# Substitutions in a nanobody against a bacterial CULT domain-containing protein

Target, a bacterial CULT domain-containing protein (possibly just one domain of it): MESDTEVAPDNTVRCAACGHDVTDRRLAIEVSGSHWHRCRNPAGWSFQIGCFSDAPGCSSDGSATDHATWFPGYAWCFAPCGSCGTHLGWWYLGRDTFVGLIVSRIR

Starting nanobody (VHH): EVQLVESGGGLVQPGGSLRLSCAASGRISRIDPIGWFRQAPGQEREFVALIKWSDGTADYSDSAKGRFTISRDNAKNTVYLQMNSLKPEDTGVYFCAAVRLSGGARTYWGQGTQVTVSS

Modelled complex:
């Protein structure tokens, strides 16, 4: 009988390292036909990322570049946790702005 | 809101130079970074250069590195793109882009300025 006094689902996405509120599952988007992407950087490290239209709990860090971008037409910069600085993903700056968050580093 | 006004485009011969300007106005306190994208006919808009208002850190696409320099004048809320050694491949509409990452992520665009590199 839980639906009559509705408990809002917890849609908050948090930094796995420190618990800081980073984004909301309702801000999930698809890019190039998928929310999820498995990507490999030039050093050979693989990441699974989820795409979001915004991540208010992230800051931005470092230079913006298109080098080795996983999303053609977009420059990227680092998106660390705004509280603890853990590298959570990348901002993508192009026709629109979105963020790719590393699945293993959010909860 | 944020308004962006580009200027400085034109027709230039290969090997020539142009300097683009982008004057930003309105609610620009949360804008960081700001810079330039370009679009050739029939192509997707592509990154050229971005600069951070906060510290002047600049980055460039691979095609722009070594030929283009982005700079800022925070007192005038203006960003410049010095384009040297221009090639026909640089032809396109150059758009100023202002990015807000805090308080709701959003990109603001100017109307664009045409750059044509032709012999």
């Amino acid at each position: 009988m839980e639906s009559d006094t509705e408990v809002a689902p917890d849609n908050t996405v948090r930094c796995a390292a420190c618990g800081h509120d980073v984004t909301d599952r309702r801000l999930a988007i698809e890019v190039s036909g998928s929310h999820w992407h498995r990507c490999r950087n030039p050093a050979g490290w693989s990441f699974q990322i989820g795409c979001f239209s915004d991540a208010p709990g992230c800051s931005s860090d470092g230079s913006a570049t298109d080098h080795a971008t996983w999303f053609p037409g977009y420059a990227w910069c680092f998106a660390p946790c705004g509280s603890c600085g853990t590298h959570l993903g990348w901002w993508y700056l192009g026709r629109d702005t979105f963020v790719g968050l590393i699945v293993s580093r959010i909860r | 809101e944020v308004q962006l006004v580009e200027s400085g485009g034109g027709l230039v011969q290969p090997g020539g130079s142009l300097r683009l300007s982008c004057a930003a106005s309105g609610r620009i306190s949360r804008i960081d970074p700001i810079g330039w994208f370009r679009q050739a006919p029939g192509q997707e808009r592509e990154f050229v250069a971005l600069i951070k208002w906060s510290d002047g850190t600049a980055d460039y696409s691979d095609s722009a590195k070594g030929r283009f320099t982005i700079s800022r004048d925070n007192a005038k809320n203006t960003v410049y793109l010095q384009m040297n050694s221009l090639k026909p491949e640089d032809t396109g509409v150059y758009f100023c882009a202002a990015v807000r990452l805090s308080g709701g992520a959003r990109t603001y665009w100017g109307q664009g300025t045409q750059v044509t590199v032709s012999s």

The site combined the target's strand residues Ala75, Cys77, Trp91, Leu93 and Thr97 with loops around Ser53 to Asp66 and Gly94 to Asp96. The starting nanobody met it with all three CDR loops and several framework residues. Numbering is sequential along each chain and follows no antibody scheme.

All structures and binding changes were computed, not measured, and reflect how each variant's predicted interface was rated. Each trial began from the best design so far and was compared with it.

## Trial 1: Val99 to Phe

Val99, in CDR3, only grazed the target's Leu93 and Thr97. Changing it to Phe gave a far better predicted binder, which became the best design so far.

Phe99 packed against target Leu93 and Gly94, although the binder's Phe37 lost contact with Leu93. Further along CDR3, Ser102 gained contacts with target Cys58 and Trp91, and the Gly104 backbone hydrogen-bonded to target Asp54. The ring probably covered a nonpolar surface that valine was too short to reach, helping the loop settle.

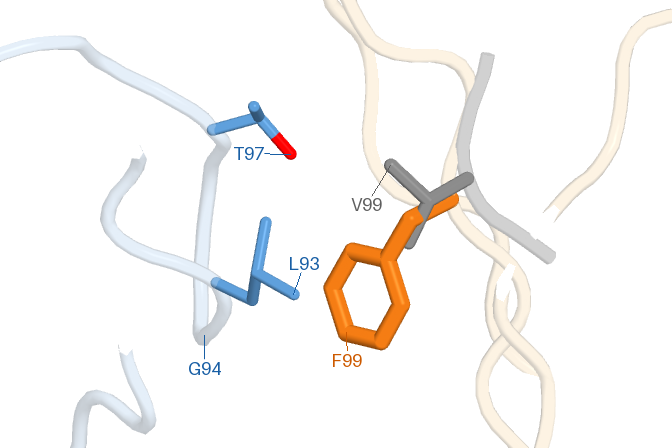
Val99 to Phe beside target Leu93, Gly94 and Thr97, with the old side chain gray, the new one orange and target residues blue. Dashes in these pictures mark polar contacts in a single prediction; the description keeps to bonds found in a majority of the models.

## Trial 2: Leu50 to Tyr and Ala58 to Pro

In CDR2, Leu50 rested on target Ala64, and Ala58 brushed target Ser63. The variant was a much poorer predicted binder and was dropped.

Tyr50 reached target Ala64, Ala75 and Leu93, hydrogen-bonding to the Leu93 backbone, while Pro58 stayed marginal. However, CDR3 lost the contacts just gained by Ser102 and Gly104. Either tyrosine's bulk or proline's rigidity may have shifted the binder, trading a local gain for a distant loss.

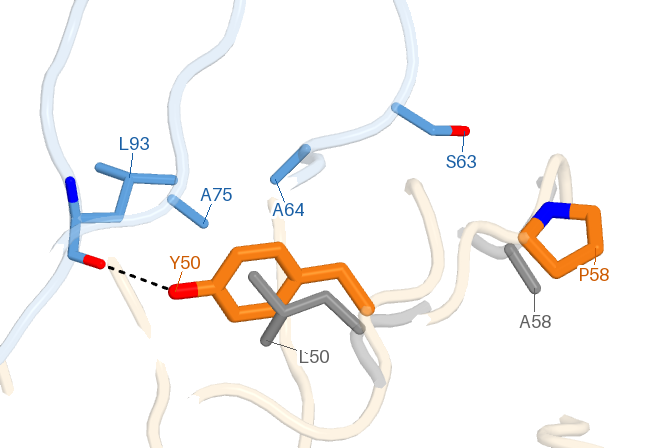
Leu50 to Tyr and Ala58 to Pro, with target Ser63, Ala64, Ala75 and Leu93.

## Trial 3: Asp59 to Glu and Ser102 to Pro

Asp59 of CDR2 lay against target Thr65. Ser102 of CDR3 touched target Trp91 and hydrogen-bonded to the Cys58 backbone. Together the substitutions made a better predicted binder, and both were carried forward.

Glu59 moved onto target Ser63 and Ala64, while the binder's Leu50 lost its packing on Ala64. Pro102 gave up the hydrogen bond but sat against target Pro56 and Trp91. Proline packs well on rings and may have stiffened the loop, though neither substitution was tested alone.

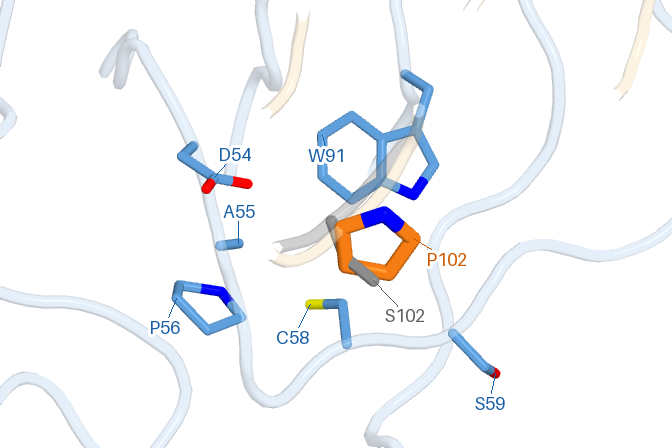
Ser102 to Pro, with target residues including Pro56, Cys58 and Trp91.

## Trial 4: Asp32 to Asn and Thr57 to Ser

Asp32 in CDR1 had no lasting contact with the target, and Thr57 in CDR2 leaned on target Ser63. This pair yielded a poorer predicted binder and was not kept.

Asn32 also stayed clear of the target, while Ser57 replaced packing with a hydrogen bond to target Ser63. These contacts did not explain the decline.

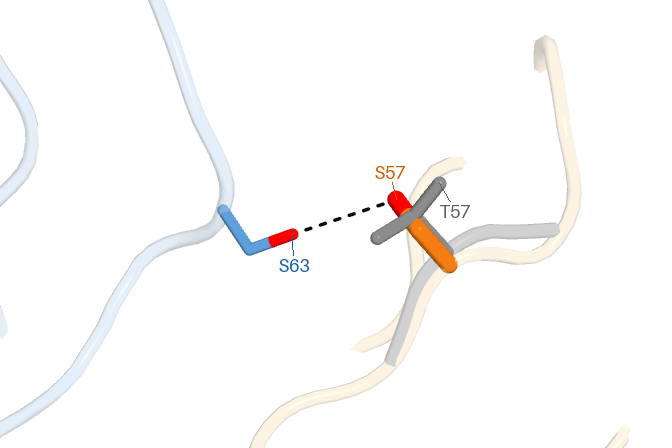
Thr57 to Ser beside target Ser63.

## Trial 5: Ile34 to Met

Ile34, in CDR1, did not consistently touch the target. With Met there, the design was about as good a predicted binder as before, so Ile stayed.

Met34 made no regular contact either, though Pro102 picked up target Ser59. Exchanging hydrophobic residues away from the interface apparently mattered little.

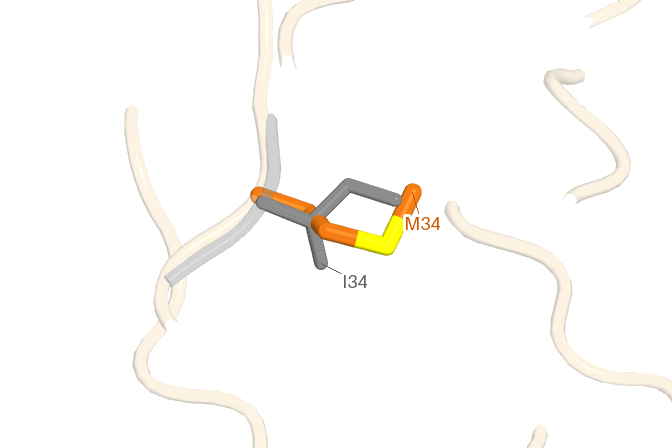
Ile34 to Met, with no target residue near enough to draw.

## Trial 6: Thr57 to Ser

Thr57, still packed against target Ser63, was now changed alone. The result was neither a better nor a poorer predicted binder, and Thr was retained.

Ser57 again hydrogen-bonded to target Ser63, seemingly an even trade for the packing. This suggested that the decline in trial 4 came from Asp32 to Asn, alone or in combination.

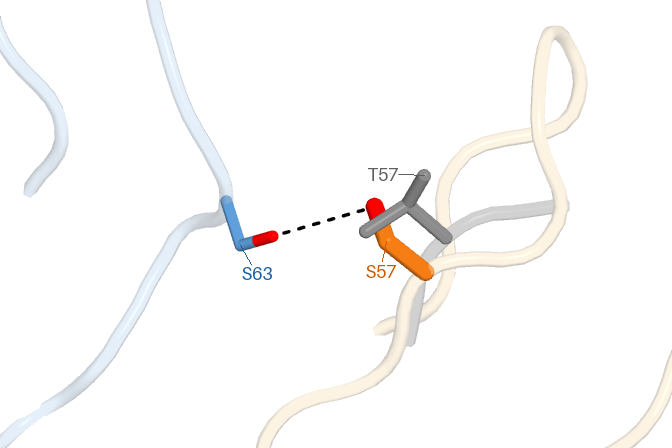
Thr57 to Ser, shown with target Ser63.

## Trial 7: Ala105 to His and Thr107 to His

In CDR3, Ala105 nestled against target Asp54, Trp91 and Thr97, its backbone hydrogen-bonding to Asp54. Thr107 hydrogen-bonded to target Thr97 and the backbone of Gly94, Asp96 and Thr97. The double histidine variant was a far poorer predicted binder and was discarded.

It could not be placed reliably on the target, so its contacts were unknown. One or both rings may have been too large for these closely fitted positions.

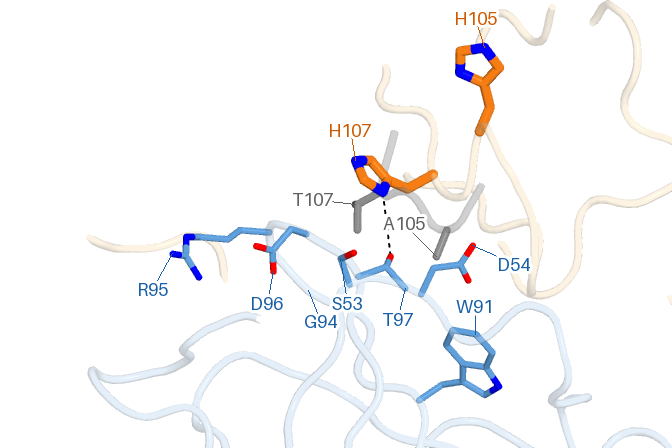
Ala105 to His and Thr107 to His, with target Asp54, Trp91 and Gly94 to Thr97.

## Trial 8: Leu50 to Arg and Gly103 to Gln

Leu50 now only skimmed target Ala64, Ala75 and Leu93, while the backbone of Gly103, in CDR3, hydrogen-bonded to target Asp54. A much poorer predicted binder resulted, and neither substitution was kept.

No dependable binding arrangement emerged. Arginine may have brought bulk and charge into a nonpolar area, or glutamine may have hindered a turn that needed glycine's flexibility.

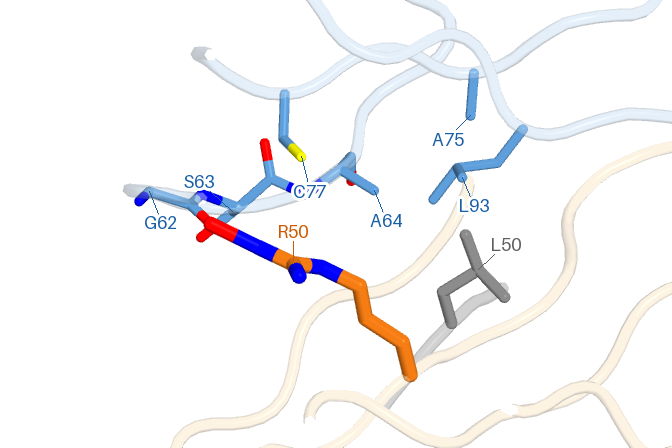
Leu50 to Arg, with target residues including Ala64, Ala75 and Leu93.

## Trial 9: Leu101 to Lys and Pro102 to Tyr

In CDR3, Leu101 covered target Trp91, Leu93 and Thr97, and Pro102 lay against target Pro56 and Trp91. Replacing both produced a far poorer predicted binder, which was set aside.

Its position on the target was uncertain. Lysine's charge would plausibly be unwelcome on this hydrophobic patch, and tyrosine might not fit where compact proline had.

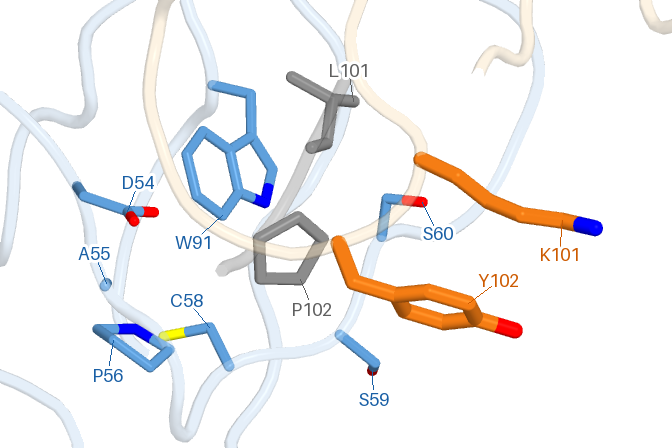
Leu101 to Lys and Pro102 to Tyr, overlaid on the earlier design's pose near target Pro56 and Trp91.

## Trial 10: Leu101 to Ile and Gly103 to Val

Leu101 again began on target Trp91, Leu93 and Thr97, with the Gly103 backbone bonded to target Asp54. The variant was a poorer predicted binder and went no further.

Ile101 kept target Trp91 and Leu93 but exchanged Thr97 for Ser60. Val103 lost the Asp54 bond and packed on target Pro56, which Pro102 no longer touched. Both new residues branch close to the backbone, and either could have reshaped the loop.

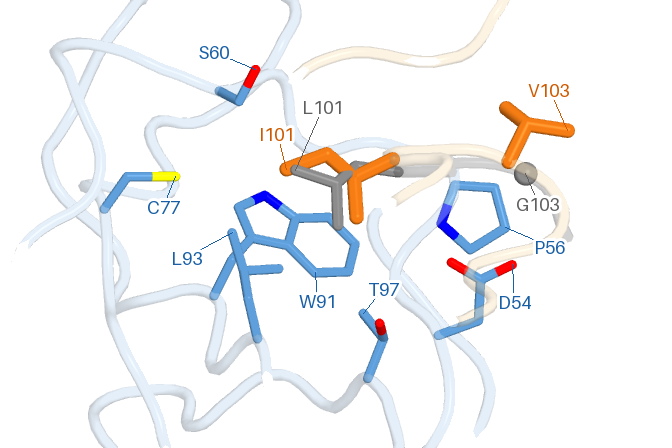
Leu101 to Ile and Gly103 to Val, with target Asp54, Pro56, Trp91 and Leu93.

## Trial 11: Gly104 to Tyr and Thr107 to Lys

Gly104 offered a backbone hydrogen bond to target Asp54, and Thr107 held its bonds along the target's Gly94 to Thr97 stretch. These substitutions left a much poorer predicted binder, so both were rejected.

The modelled complex was too uncertain to assign contacts. Tyrosine may have crowded the turn, and lysine, despite the nearby target Asp96, probably could not reproduce threonine's short-range bonding.

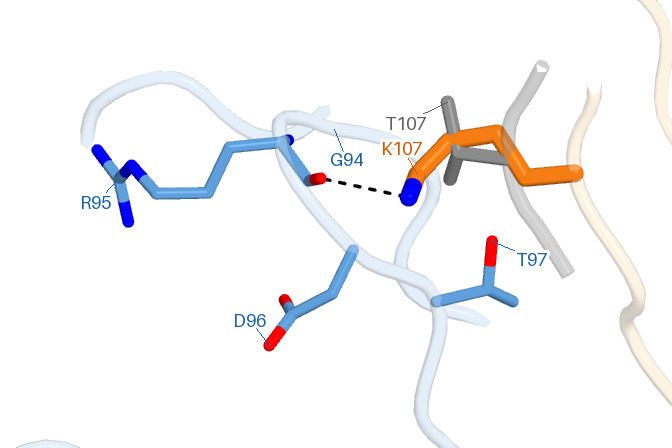
Thr107 to Lys beside target Gly94, Arg95, Asp96 and Thr97.

## Trial 12: Leu101 to Val and Ala105 to Asn

Leu101 and Ala105 both touched target Trp91 and Thr97. Leu101 also met target Leu93, and Ala105 bonded through its backbone to target Asp54. The variant proved a far poorer predicted binder and was dropped.

Val101 kept leucine's partners, but Asn105 left alanine's for target Ser53, and Thr107 lost its bond to the target Thr97 backbone. The changed contacts pointed toward position 105, although the smaller valine may have contributed.

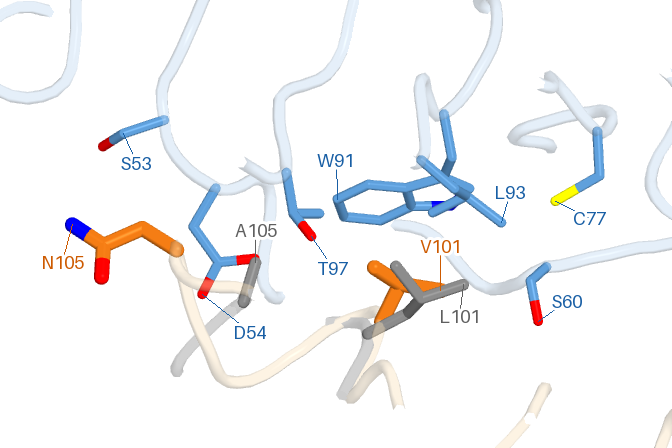
Leu101 to Val and Ala105 to Asn, with target Ser53, Asp54, Trp91, Leu93 and Thr97.

## Trial 13: Pro33 to Phe and Glu59 to Asp

Pro33 in CDR1 touched target Leu93, and Glu59 lay on target Ser63 and Ala64. This combination, which restored the original Asp59, was a better predicted binder and became the best design so far.

Phe33 spread across target Ser63, Ala64, Cys77 and Leu93. Asp59 hydrogen-bonded to target Ser63 and packed on Ser63 and Thr65. Leu50 regained target Ala64, and Pro102 reached target Ser59. Broader hydrophobic coverage and the hydrogen bond were both plausible causes, and the trial did not separate them.

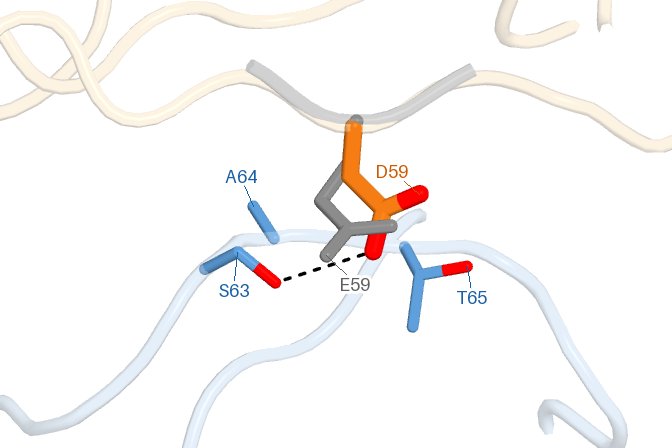
Glu59 to Asp beside target Ser63, Ala64 and Thr65.

## Trial 14: Asp59 to Gln

Asp59 sat against target Ser63 and Thr65, hydrogen-bonded to the former. Gln made the design a poorer predicted binder, so Asp remained.

Gln59 touched target Ser63, Ala64 and Thr65 without forming that bond. The binder's Phe47 lost target Thr65, and Leu50 lost target Ala64, as it had alongside Glu59. The shorter side chain seemed to fit its neighbors better.

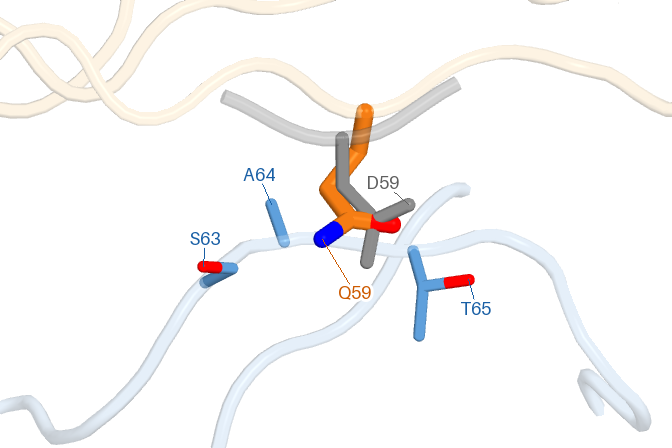
Asp59 to Gln, with target Ser63, Ala64 and Thr65.

## Trial 15: Ala105 to Ser

Ala105 packed on target Asp54 and Thr97, with its backbone bonded to Asp54. Adding a hydroxyl gave a poorer predicted binder, and Ala was kept.

Ser105 shifted to target Ser53 and formed a backbone hydrogen bond with target Thr97, losing Asp54 as Asn105 had. Leu101 gained target Ser60, but Asp59, Pro102 and Thr107 each lost some packing. Even a small polar addition here appeared to move the loop.

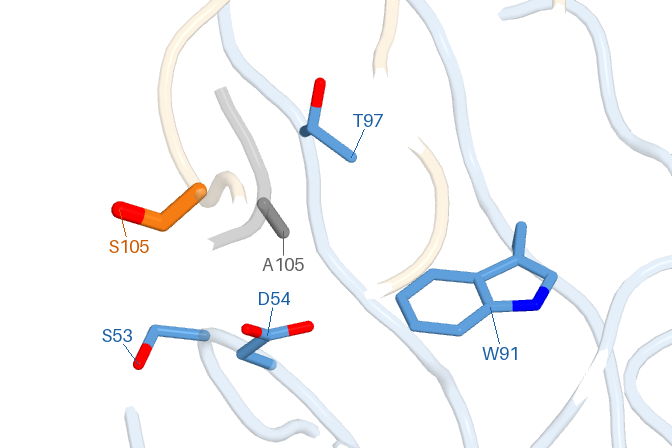
Ala105 to Ser, with target Ser53, Asp54, Trp91 and Thr97.

## Trial 16: Arg106 to Lys

Arg106, in CDR3, made only slight contact with target Thr97. The Lys variant was an essentially equivalent predicted binder and was not adopted.

Lys106 hydrogen-bonded to target Thr97 through its backbone. The charge was conserved, and the side chain probably contributed little in either form.

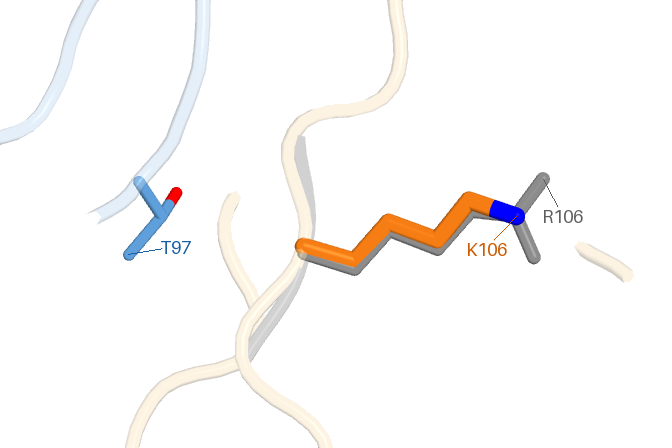
Arg106 to Lys beside target Thr97.

## The final design

The overall best came from trial 13: EVQLVESGGGLVQPGGSLRLSCAASGRISRIDFIGWFRQAPGQEREFVALIKWSDGTADYSDSAKGRFTISRDNAKNTVYLQMNSLKPEDTGVYFCAAFRLPGGARTYWGQGTQVTVSS

It differed from the start by Pro33 to Phe, Val99 to Phe and Ser102 to Pro. It was a far better predicted binder, with a confidently modelled interface.

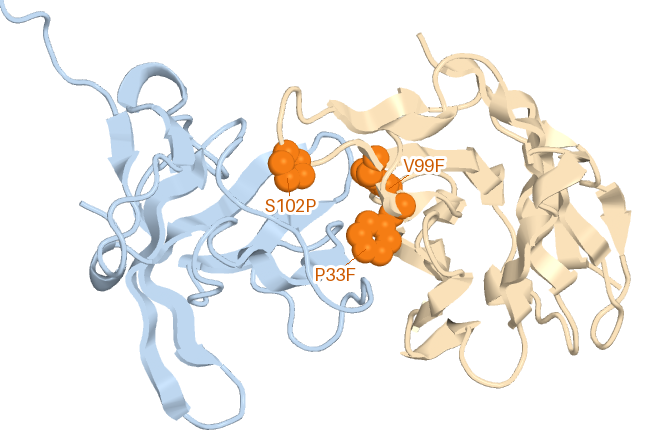
The final complex, with the target pale blue, the binder pale orange and side chains that differ from the start as orange spheres.

## What this target wants from a binder

The predictions favored hydrophobic coverage of target Leu93 and Trp91. The binder's Phe33, Leu50, Phe99 and Leu101 gathered around Leu93, while Leu101 and Pro102 covered Trp91. Only Phe99 was shown to help on its own. Framework Phe37, Phe47 and Trp109 extended the interface but were never varied.

At the polar edges, the predictions favored small residues. The binder's Gly103, Gly104 and Ala105 presented their backbone to target Asp54, Thr107 bonded along the target's Gly94 to Thr97 stretch, and Asp59 bonded to target Ser63.

The predictions argued against Ser at binder position 105 and Gln at 59. They also disfavored larger residues at 103, 104, 105 and 107, bulk or charge at 50, and replacing Leu101, though that evidence came from paired substitutions. Conservative changes at 34, 57 and 106 made little difference. Extra contacts at one position were no guarantee of a better predicted binder, especially when CDR3 lost contacts elsewhere.